Q: The target is a colicin D immunity protein domain-containing protein from Bacteroidota.

Target sequence: MDKVGIWKKYEMFDLFKDLEQAEEVLSKLTGGSSNNFNSVEDFYNAFVEELYDLKGQNVPNFEQICLWFAPTSAWDDFVGLDGMELANRIYERAEKWNKNNL

Starting nanobody binder: QLQLVESGGGLVQAGGSMRLSCAASGFSDIYYVGWHRQAPGKQRELVAKILGDSTYYDDSVKGRFTISRDNTKNTVYLQMNSLKVEDTAVYYCAALTVSYGRRYAYWGQGTQVTVSS

In silico complex, binder last:
Amino acid sequence: MDKVGIWKKYEMFDLFKDLEQAEEVLSKLTGGSSNNFNSVEDFYNAFVEELYDLKGQNVPNFEQICLWFAPTSAWDDFVGLDGMELANRIYERAEKWNKNNL
Amino acid sequence: QLQLVESGGGLVQAGGSMRLSCAASGFSDIYYVGWHRQAPGKQRELVAKILGDSTYYDDSVKGRFTISRDNTKNTVYLQMNSLKVEDTAVYYCAALTVSYGRRYAYWGQGTQVTVSS
Repeated sequence: MDKVGIWKKYEMFDLFKDLEQAEEVLSKLTGGSSNNFNSVEDFYNAFVEELYDLKGQNVPNFEQICLWFAPTSAWDDFVGLDGMELANRIYERAEKWNKNNL
Repeated sequence: QLQLVESGGGLVQAGGSMRLSCAASGFSDIYYVGWHRQAPGKQRELVAKILGDSTYYDDSVKGRFTISRDNTKNTVYLQMNSLKVEDTAVYYCAALTVSYGRRYAYWGQGTQVTVSS
């Protein structure tokens, strides 16, 4: 199965679309805190850097995405219920990809 | 079974006050509880939430609304002061829980708050 076939199988195009949506959500928020970030602006900057790095990887490693989007982690601390379905999709796909392709 | 039950809504004049209550029963894994509202023709929006000792308020209600928790009654309150006509909406209590590595939302049926001038 070629790269396009693997990406379709694991819904990777949809995952990157959702990650771009997550970036947009974070860009509109201010303030807040979590265990790992003093503000949502700090989380947003880290997220932008990570997404940039992921786009440059031939076989992406979503370990950091899994840590941020795991239930009760950084995403939940800043975004909450309005971002729940997005976070569930991101976490499930990122975890499945990492388990099967790394 | 798992339930969120809102109470305290009704009709109030602008400038008045009202307290909403959200009684939670059957939950063992609530991550946070919050209040959302939906005005006619608008999307539902977060009003206030409480996570541990931390609180969040939408800018439109800061300084007027206070969320609080009574763990002995398993109840979350929204104290609404200096009410405006623009606060008219159905108010929903919502909880975020985690089970088997997945988030779940639970919603109450909502309580109508109507602010008249």

A: All structures and binding outcomes here are computed predictions, not measurements.

Q: Numbering sequentially along each chain, the binder's Arg103 in CDR3 forms a salt bridge with the target's Asp76, hydrogen-bonds to Asn88 and the backbone of Phe69 and Ala70, and lies against Pro71, Met84 and Ala87. Is the arginine 103 to histidine variant predicted to bind more tightly than the parent sequence?

A: No; predicted binding is weaker, so the parent sequence stays. No reliable pose emerges. Histidine is shorter and mostly neutral, so it probably cannot replace arginine's reach or charge.

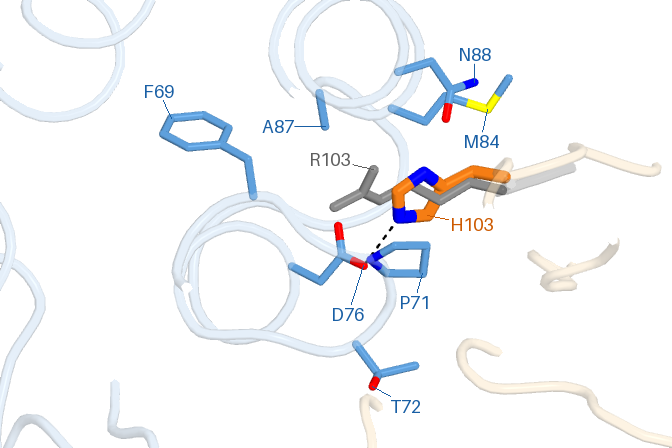
Arginine 103 to histidine, with the old side chain gray, the new one orange, and target residues including Phe69, Asp76 and Asn88 blue. In every panel, a dashed line is a polar contact in that particular model; some don't hold up in repeat predictions, and the text doesn't count them.

Q: In CDR1, Tyr31 rests against the target's Thr72 and Asp76, hydrogen-bonding to Asp77 and the Thr72 backbone. Suppose tyrosine 31 to glutamine is introduced. What happens to binding?

A: Probably little change at all, and the mutation is not kept. Gln31 touches only Thr72. The binder's Lys49 gains a hydrogen bond to the target's Asp76 backbone and its Leu51 meets Thr72, while its Leu96 leaves the target's Met84. These gains and losses may cancel.

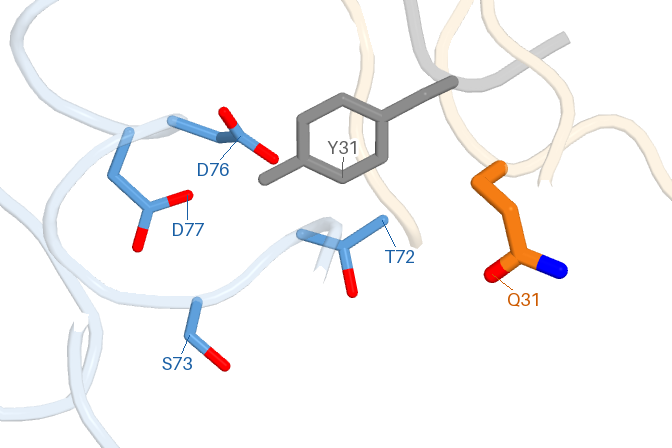
Tyrosine 31 to glutamine, beside the target's Thr72, Asp76 and Asp77.

Q: How does binding shift with tyrosine 31 to proline, lysine 49 to alanine and glycine 101 to tyrosine together? Lys49 in CDR2 grazes the target's Asp76, Asp77 and Phe78, and Gly101 in CDR3 grazes its Pro71 and Tyr91.

A: It is predicted to weaken, and the variant is dropped. Its placement is uncertain. Proline may distort CDR1, and alanine removes a positive charge near acidic residues, but no single mutation can be blamed.

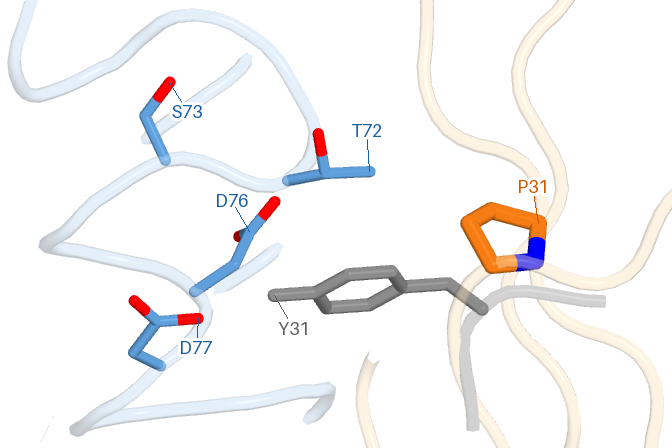
Tyrosine 31 to proline, beside the target's Thr72, Asp76 and Asp77.

Q: Tyr104 in CDR3 only brushes the target's Met84. With tyrosine 104 to glycine, is predicted binding tightened or loosened?

A: Seemingly neither, so tyrosine stays. Gly104 still brushes Met84, while the binder's Leu51 gains contact with the target's Asp77 and its Leu96 loses Met84. The ring apparently contributes little.

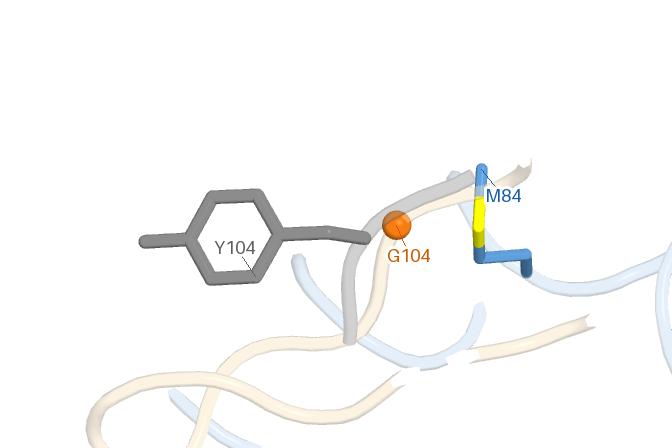
Tyrosine 104 to glycine, with the target's Met84.

Q: Next along CDR3, Ala105 sits against the target's Met84. Does the alanine 105 to tyrosine variant bind more tightly in the predictions?

A: No; computed binding is weaker, and alanine remains. The variant has no dependable pose, but a plausible reason is that the space beside Met84 cannot hold a large ring.

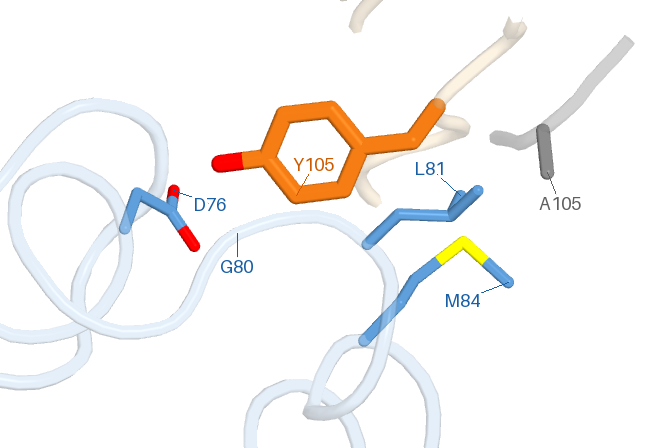
Alanine 105 to tyrosine, near the target's Leu81 and Met84.

Q: Leu96 in CDR3 nestles against the target's Leu81 and Met84. Suppose the binder takes leucine 96 to arginine. What happens to binding?

A: It is expected to weaken, so leucine stays. The new contacts cannot be assigned with confidence. Leu81 and Met84 form a hydrophobic patch, where burying a charge is probably costly.

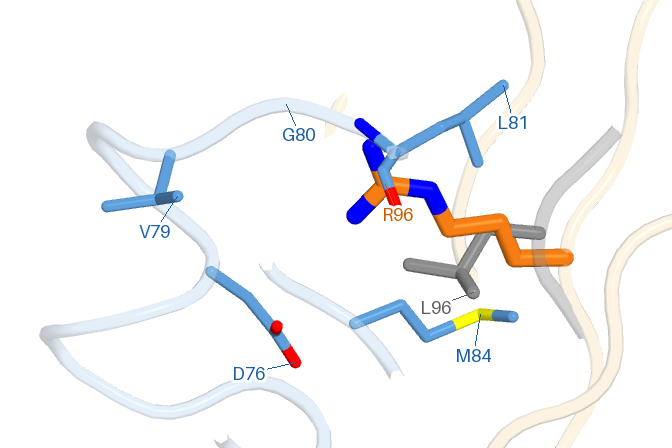
Leucine 96 to arginine, near the target's Asp76, Leu81 and Met84.

Q: Ala95 in CDR3 lightly touches the target's Leu81, on the patch that the binder's Leu96 and Tyr104 also meet. How does binding shift with alanine 95 to lysine, leucine 96 to aspartate and tyrosine 104 to leucine?

A: It is predicted to weaken greatly, and none is kept. No clear binding arrangement emerges. Charges beside the hydrophobic patch are again a likely problem, although the mutations' effects cannot be separated.

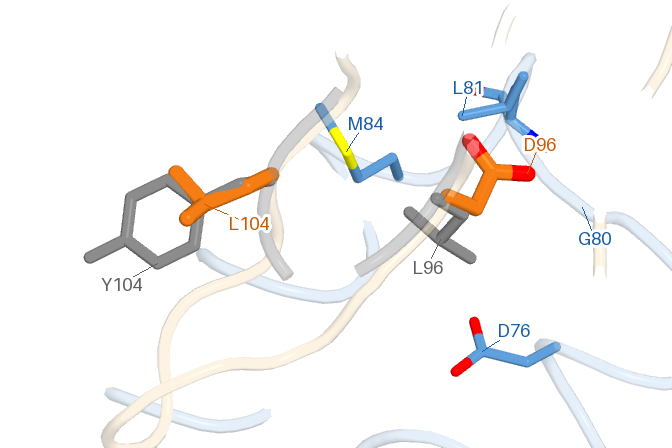
Leucine 96 to aspartate and tyrosine 104 to leucine, laid onto the parent's pose near the target's Leu81 and Met84.

Q: Arg102 in CDR3 lies against the target's Asn88 and forms a salt bridge with its Glu92. With arginine 102 to proline, is binding tightened or loosened?

A: Loosened, by the look of the prediction, so arginine stays. The pose is unresolved. Proline cannot make the salt bridge and also restricts the backbone, which might disturb the neighboring Arg103.

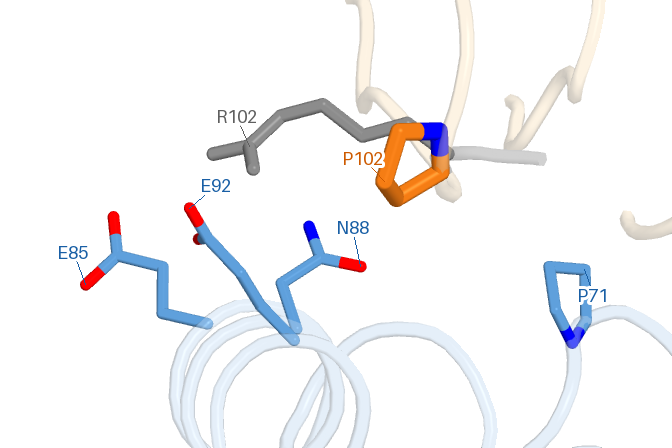
Arginine 102 to proline, near the target's Glu85, Asn88 and Glu92.

Q: Tyr32 in CDR1 touches the target's Leu81 and hydrogen-bonds to its backbone. Is the tyrosine 32 to valine variant predicted to bind more tightly?

A: No, modelled binding is essentially unchanged, and the parent sequence stands. Val32 makes no lasting contact with the target, which suggests that tyrosine's contacts are dispensable in this setting.

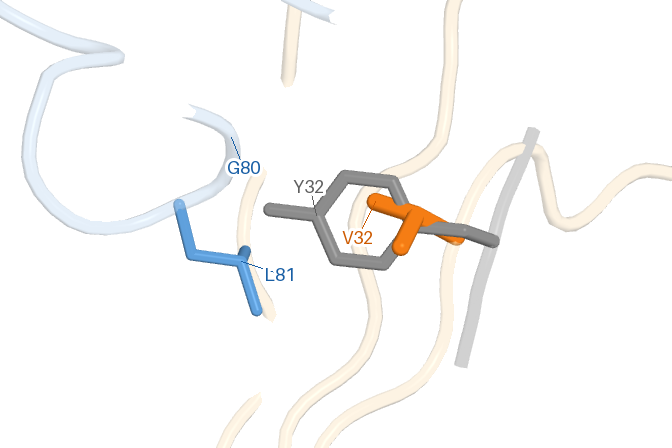
Tyrosine 32 to valine, with the target's Gly80 and Leu81.

Q: Ala94 in CDR3 skims the target's Leu81. Suppose alanine 94 to methionine comes with leucine 96 to glutamate at the hydrophobic patch and arginine 103 to leucine at the salt bridge to Asp76. What happens?

A: Predicted binding weakens sharply, and the variant is set aside. It cannot be placed reliably. It puts a charge against a nonpolar surface and a nonpolar group among polar partners, and either could hurt.

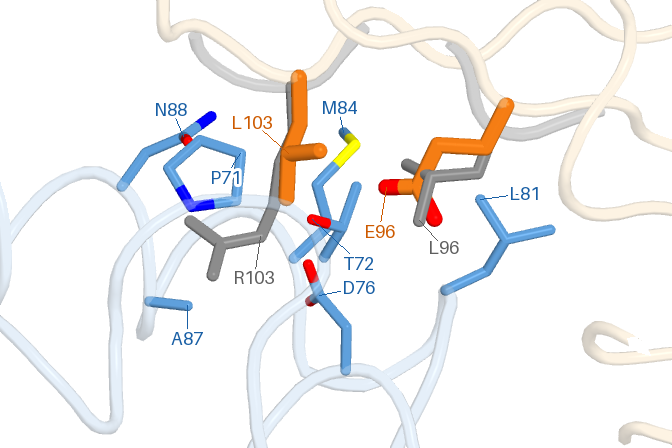
Arginine 103 to leucine and leucine 96 to glutamate, laid onto the parent's pose near the target's Asp76, Leu81 and Asn88.

Q: The binder's Arg103, Tyr104 and Ala105 all touch the target's Met84 to some degree. How does binding shift with arginine 103 to glutamine, tyrosine 104 to tryptophan and alanine 105 to tyrosine?

A: It is computed to be far weaker, so the parent sequence holds. There is no trustworthy pose, but losing arginine's charge and crowding Met84 may both contribute.

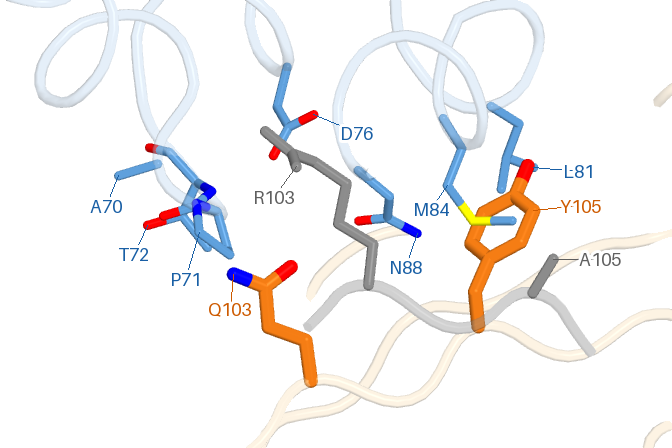
Arginine 103 to glutamine and alanine 105 to tyrosine, laid onto the parent's pose near the target's Asp76, Met84 and Asn88.

Q: With arginine 103 to leucine alone, replacing the partner of the target's Asp76 and Asn88, is binding tightened or loosened?

A: Greatly loosened, according to the prediction, and arginine stays. No convincing pose appears. Leucine offers packing but neither charge nor side-chain hydrogen bonds, so the polar network seems to be what matters. Histidine's polarity may explain its milder loss.

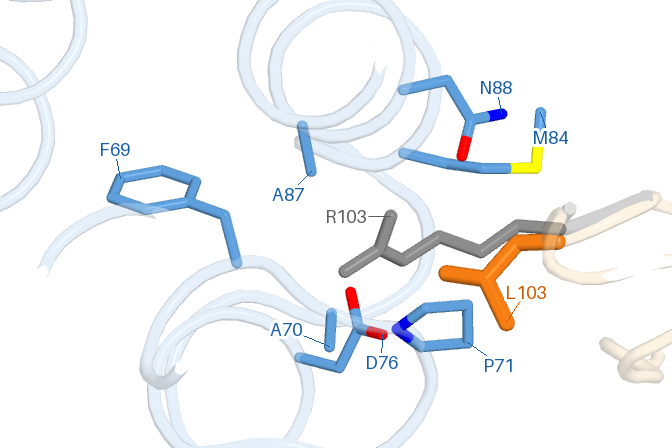
Arginine 103 to leucine, among the target's Phe69, Ala70, Asp76 and Asn88.

Q: Gly52 in CDR2 has no consistent contact with the target. Is the glycine 52 to leucine variant expected to bind more tightly?

A: Yes, it is predicted to bind more tightly, and it becomes the parent sequence. Leu52 just reaches the target's Thr72, and the binder's Leu51 settles against the target's Asp77, while its Tyr31 loses its hydrogen bonds. Leucine may adjust how CDR2 sits, but these contacts do not clearly explain the gain.

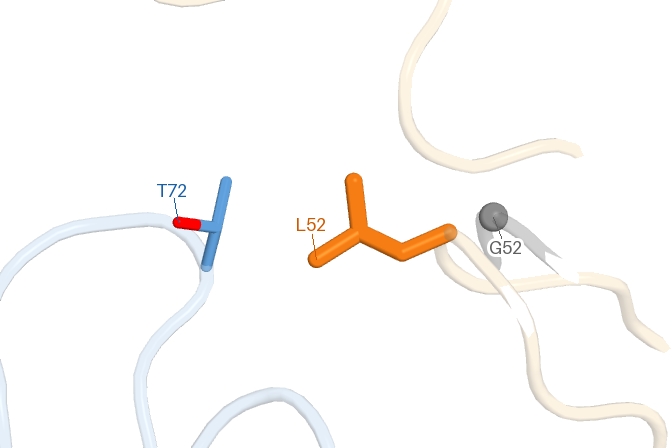
Glycine 52 to leucine beside the target's Thr72, with the old binder laid onto the new pose.

Q: Now the binder's Tyr32 leans on the target's Leu81, its Leu52 grazes Thr72, and its Arg103 still pairs with Asp76. How does binding shift with tyrosine 32 to phenylalanine, leucine 52 to asparagine and arginine 103 to serine?

A: Predicted binding falls steeply, and none carries forward. The pose is uncertain. Serine is too short to replace arginine's network, making it the likeliest cause given the earlier variants, though it is not isolated here.

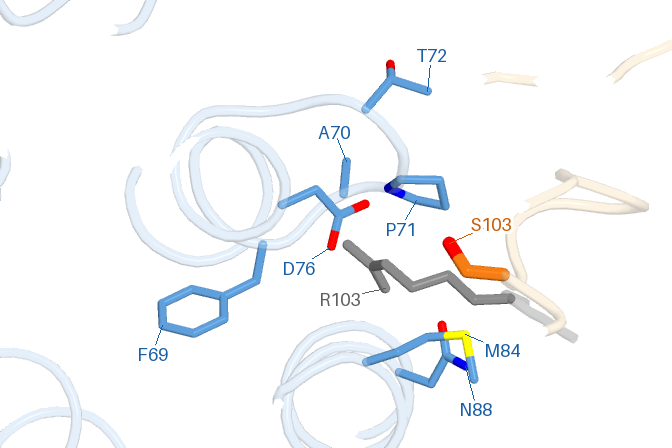
Arginine 103 to serine, among the target's Phe69, Ala70, Asp76 and Asn88.

Q: The binder's Tyr31 rests on the target's Thr72, its Leu96 contacts Leu81 and Met84, and its Tyr100 in CDR3 has no stable contact. With tyrosine 31 to leucine, leucine 96 to methionine and tyrosine 100 to arginine, is binding tightened or loosened?

A: Tightened, by the look of the prediction, and all three join the parent sequence. Leu31 keeps Thr72, Met96 keeps only Leu81, and Arg100 finds no steady partner. The binder's Lys49 gains a hydrogen bond to the target's Asp76 backbone, and its Leu51 meets Thr72. Flexible methionine may suit the patch, and arginine may complement the acidic target from a distance, but the credit cannot be divided.

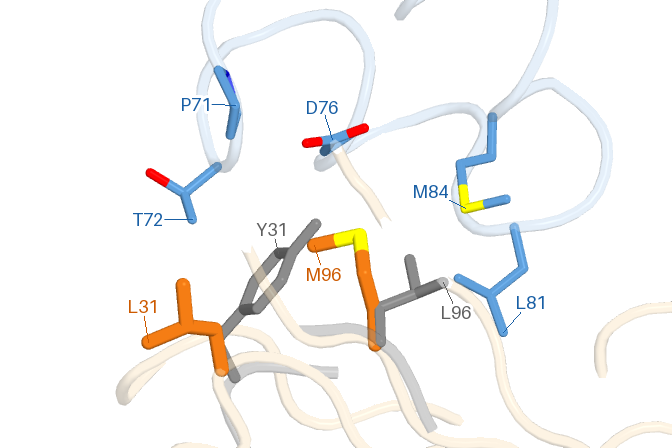
Leucine 96 to methionine and tyrosine 31 to leucine, near the target's Thr72, Leu81 and Met84.

Q: The binder's Tyr32 still lies against the target's Leu81. Suppose tyrosine 32 to leucine is introduced. What happens to binding?

A: It is expected to weaken, so tyrosine stays. Leu32 keeps that contact and the binder's Met96 gains the target's Met84, but its Leu52 loses Thr72 and its framework Trp107 loses Leu81. Since valine is tolerated in the starting sequence, the cause may be leucine's shape or the changed surroundings rather than a need for the ring.

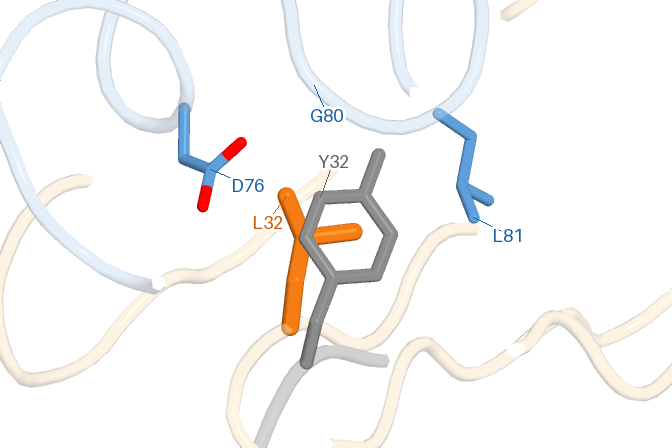
Tyrosine 32 to leucine, with the target's Asp76, Gly80 and Leu81.

Q: The binder's Ala105 now presses against the target's Leu81 and Met84. How does binding shift with alanine 105 to glycine?

A: It is predicted to strengthen, and the mutation is kept. Gly105 only skims those residues. The binder's Tyr32 regains its hydrogen bond to the Leu81 backbone, while in the framework His36 meets the target's Gly80 and Arg44 forms a salt bridge with its Asp82. The binder's Leu31 and Leu51 lose Thr72 and Asp77, respectively. Removing the methyl group may let the framework settle closer, consistent with bulky tyrosine faring worse here.

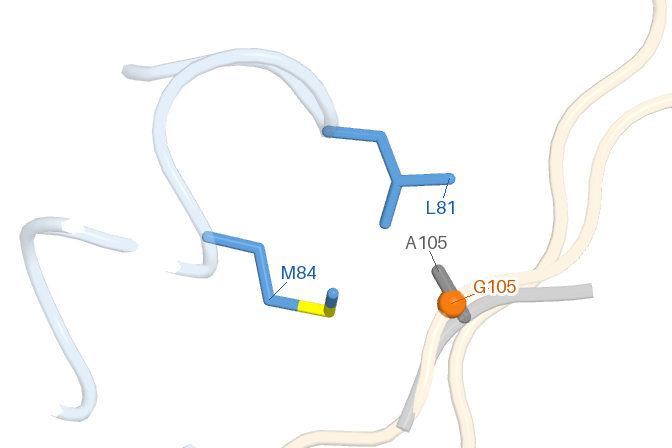
Alanine 105 to glycine, with the target's Leu81 and Met84.

Q: Which design comes out best overall?

A: This last variant, which carries tyrosine 31 to leucine, glycine 52 to leucine, leucine 96 to methionine, tyrosine 100 to arginine and alanine 105 to glycine. It is predicted to bind far better than the starting design, with moderate confidence in the modelled interface.

Final sequence: QLQLVESGGGLVQAGGSMRLSCAASGFSDILYVGWHRQAPGKQRELVAKILLDSTYYDDSVKGRFTISRDNTKNTVYLQMNSLKVEDTAVYYCAAMTVSRGRRYGYWGQGTQVTVSS

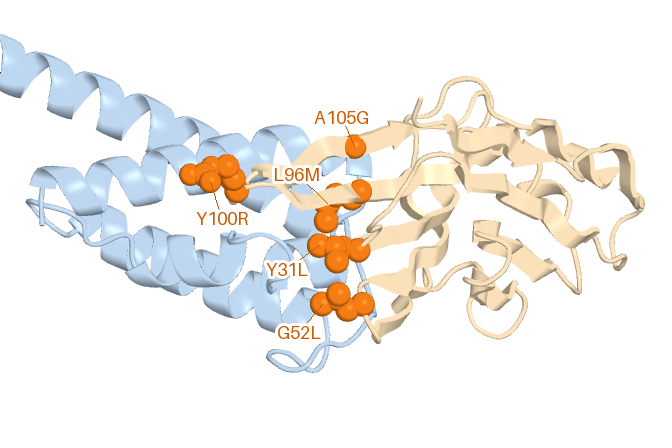
The whole final complex, with the target pale blue, the binder pale orange, and side chains that differ from the start as orange spheres.

Q: What does this target want from a binder?

A: Above all, the predictions favor arginine at binder position 103, reaching the target's Asp76, Asn88 and the backbone of Phe69 and Ala70. Beside it they favor Arg102, which in the final model pairs with the target's Glu85 and Glu92.

Around the target's Leu81 and Met84, they favor a nonpolar side chain such as methionine or leucine at binder position 96 and minimal bulk at 105, with the framework's His36, Arg44 and Trp107 engaging the target from Gly80 to Asp82. In CDR2 they favor Leu52 beside the target's Thr72, while Lys49 hydrogen-bonds to the target's backbone around Asp76. Binder positions 31 and 104 look more forgiving, and tolerance at 32 depends on the replacement or its setting.

The predictions argue against replacing Arg103, putting proline at 102, placing a charge at 96 or adding a large ring at 105.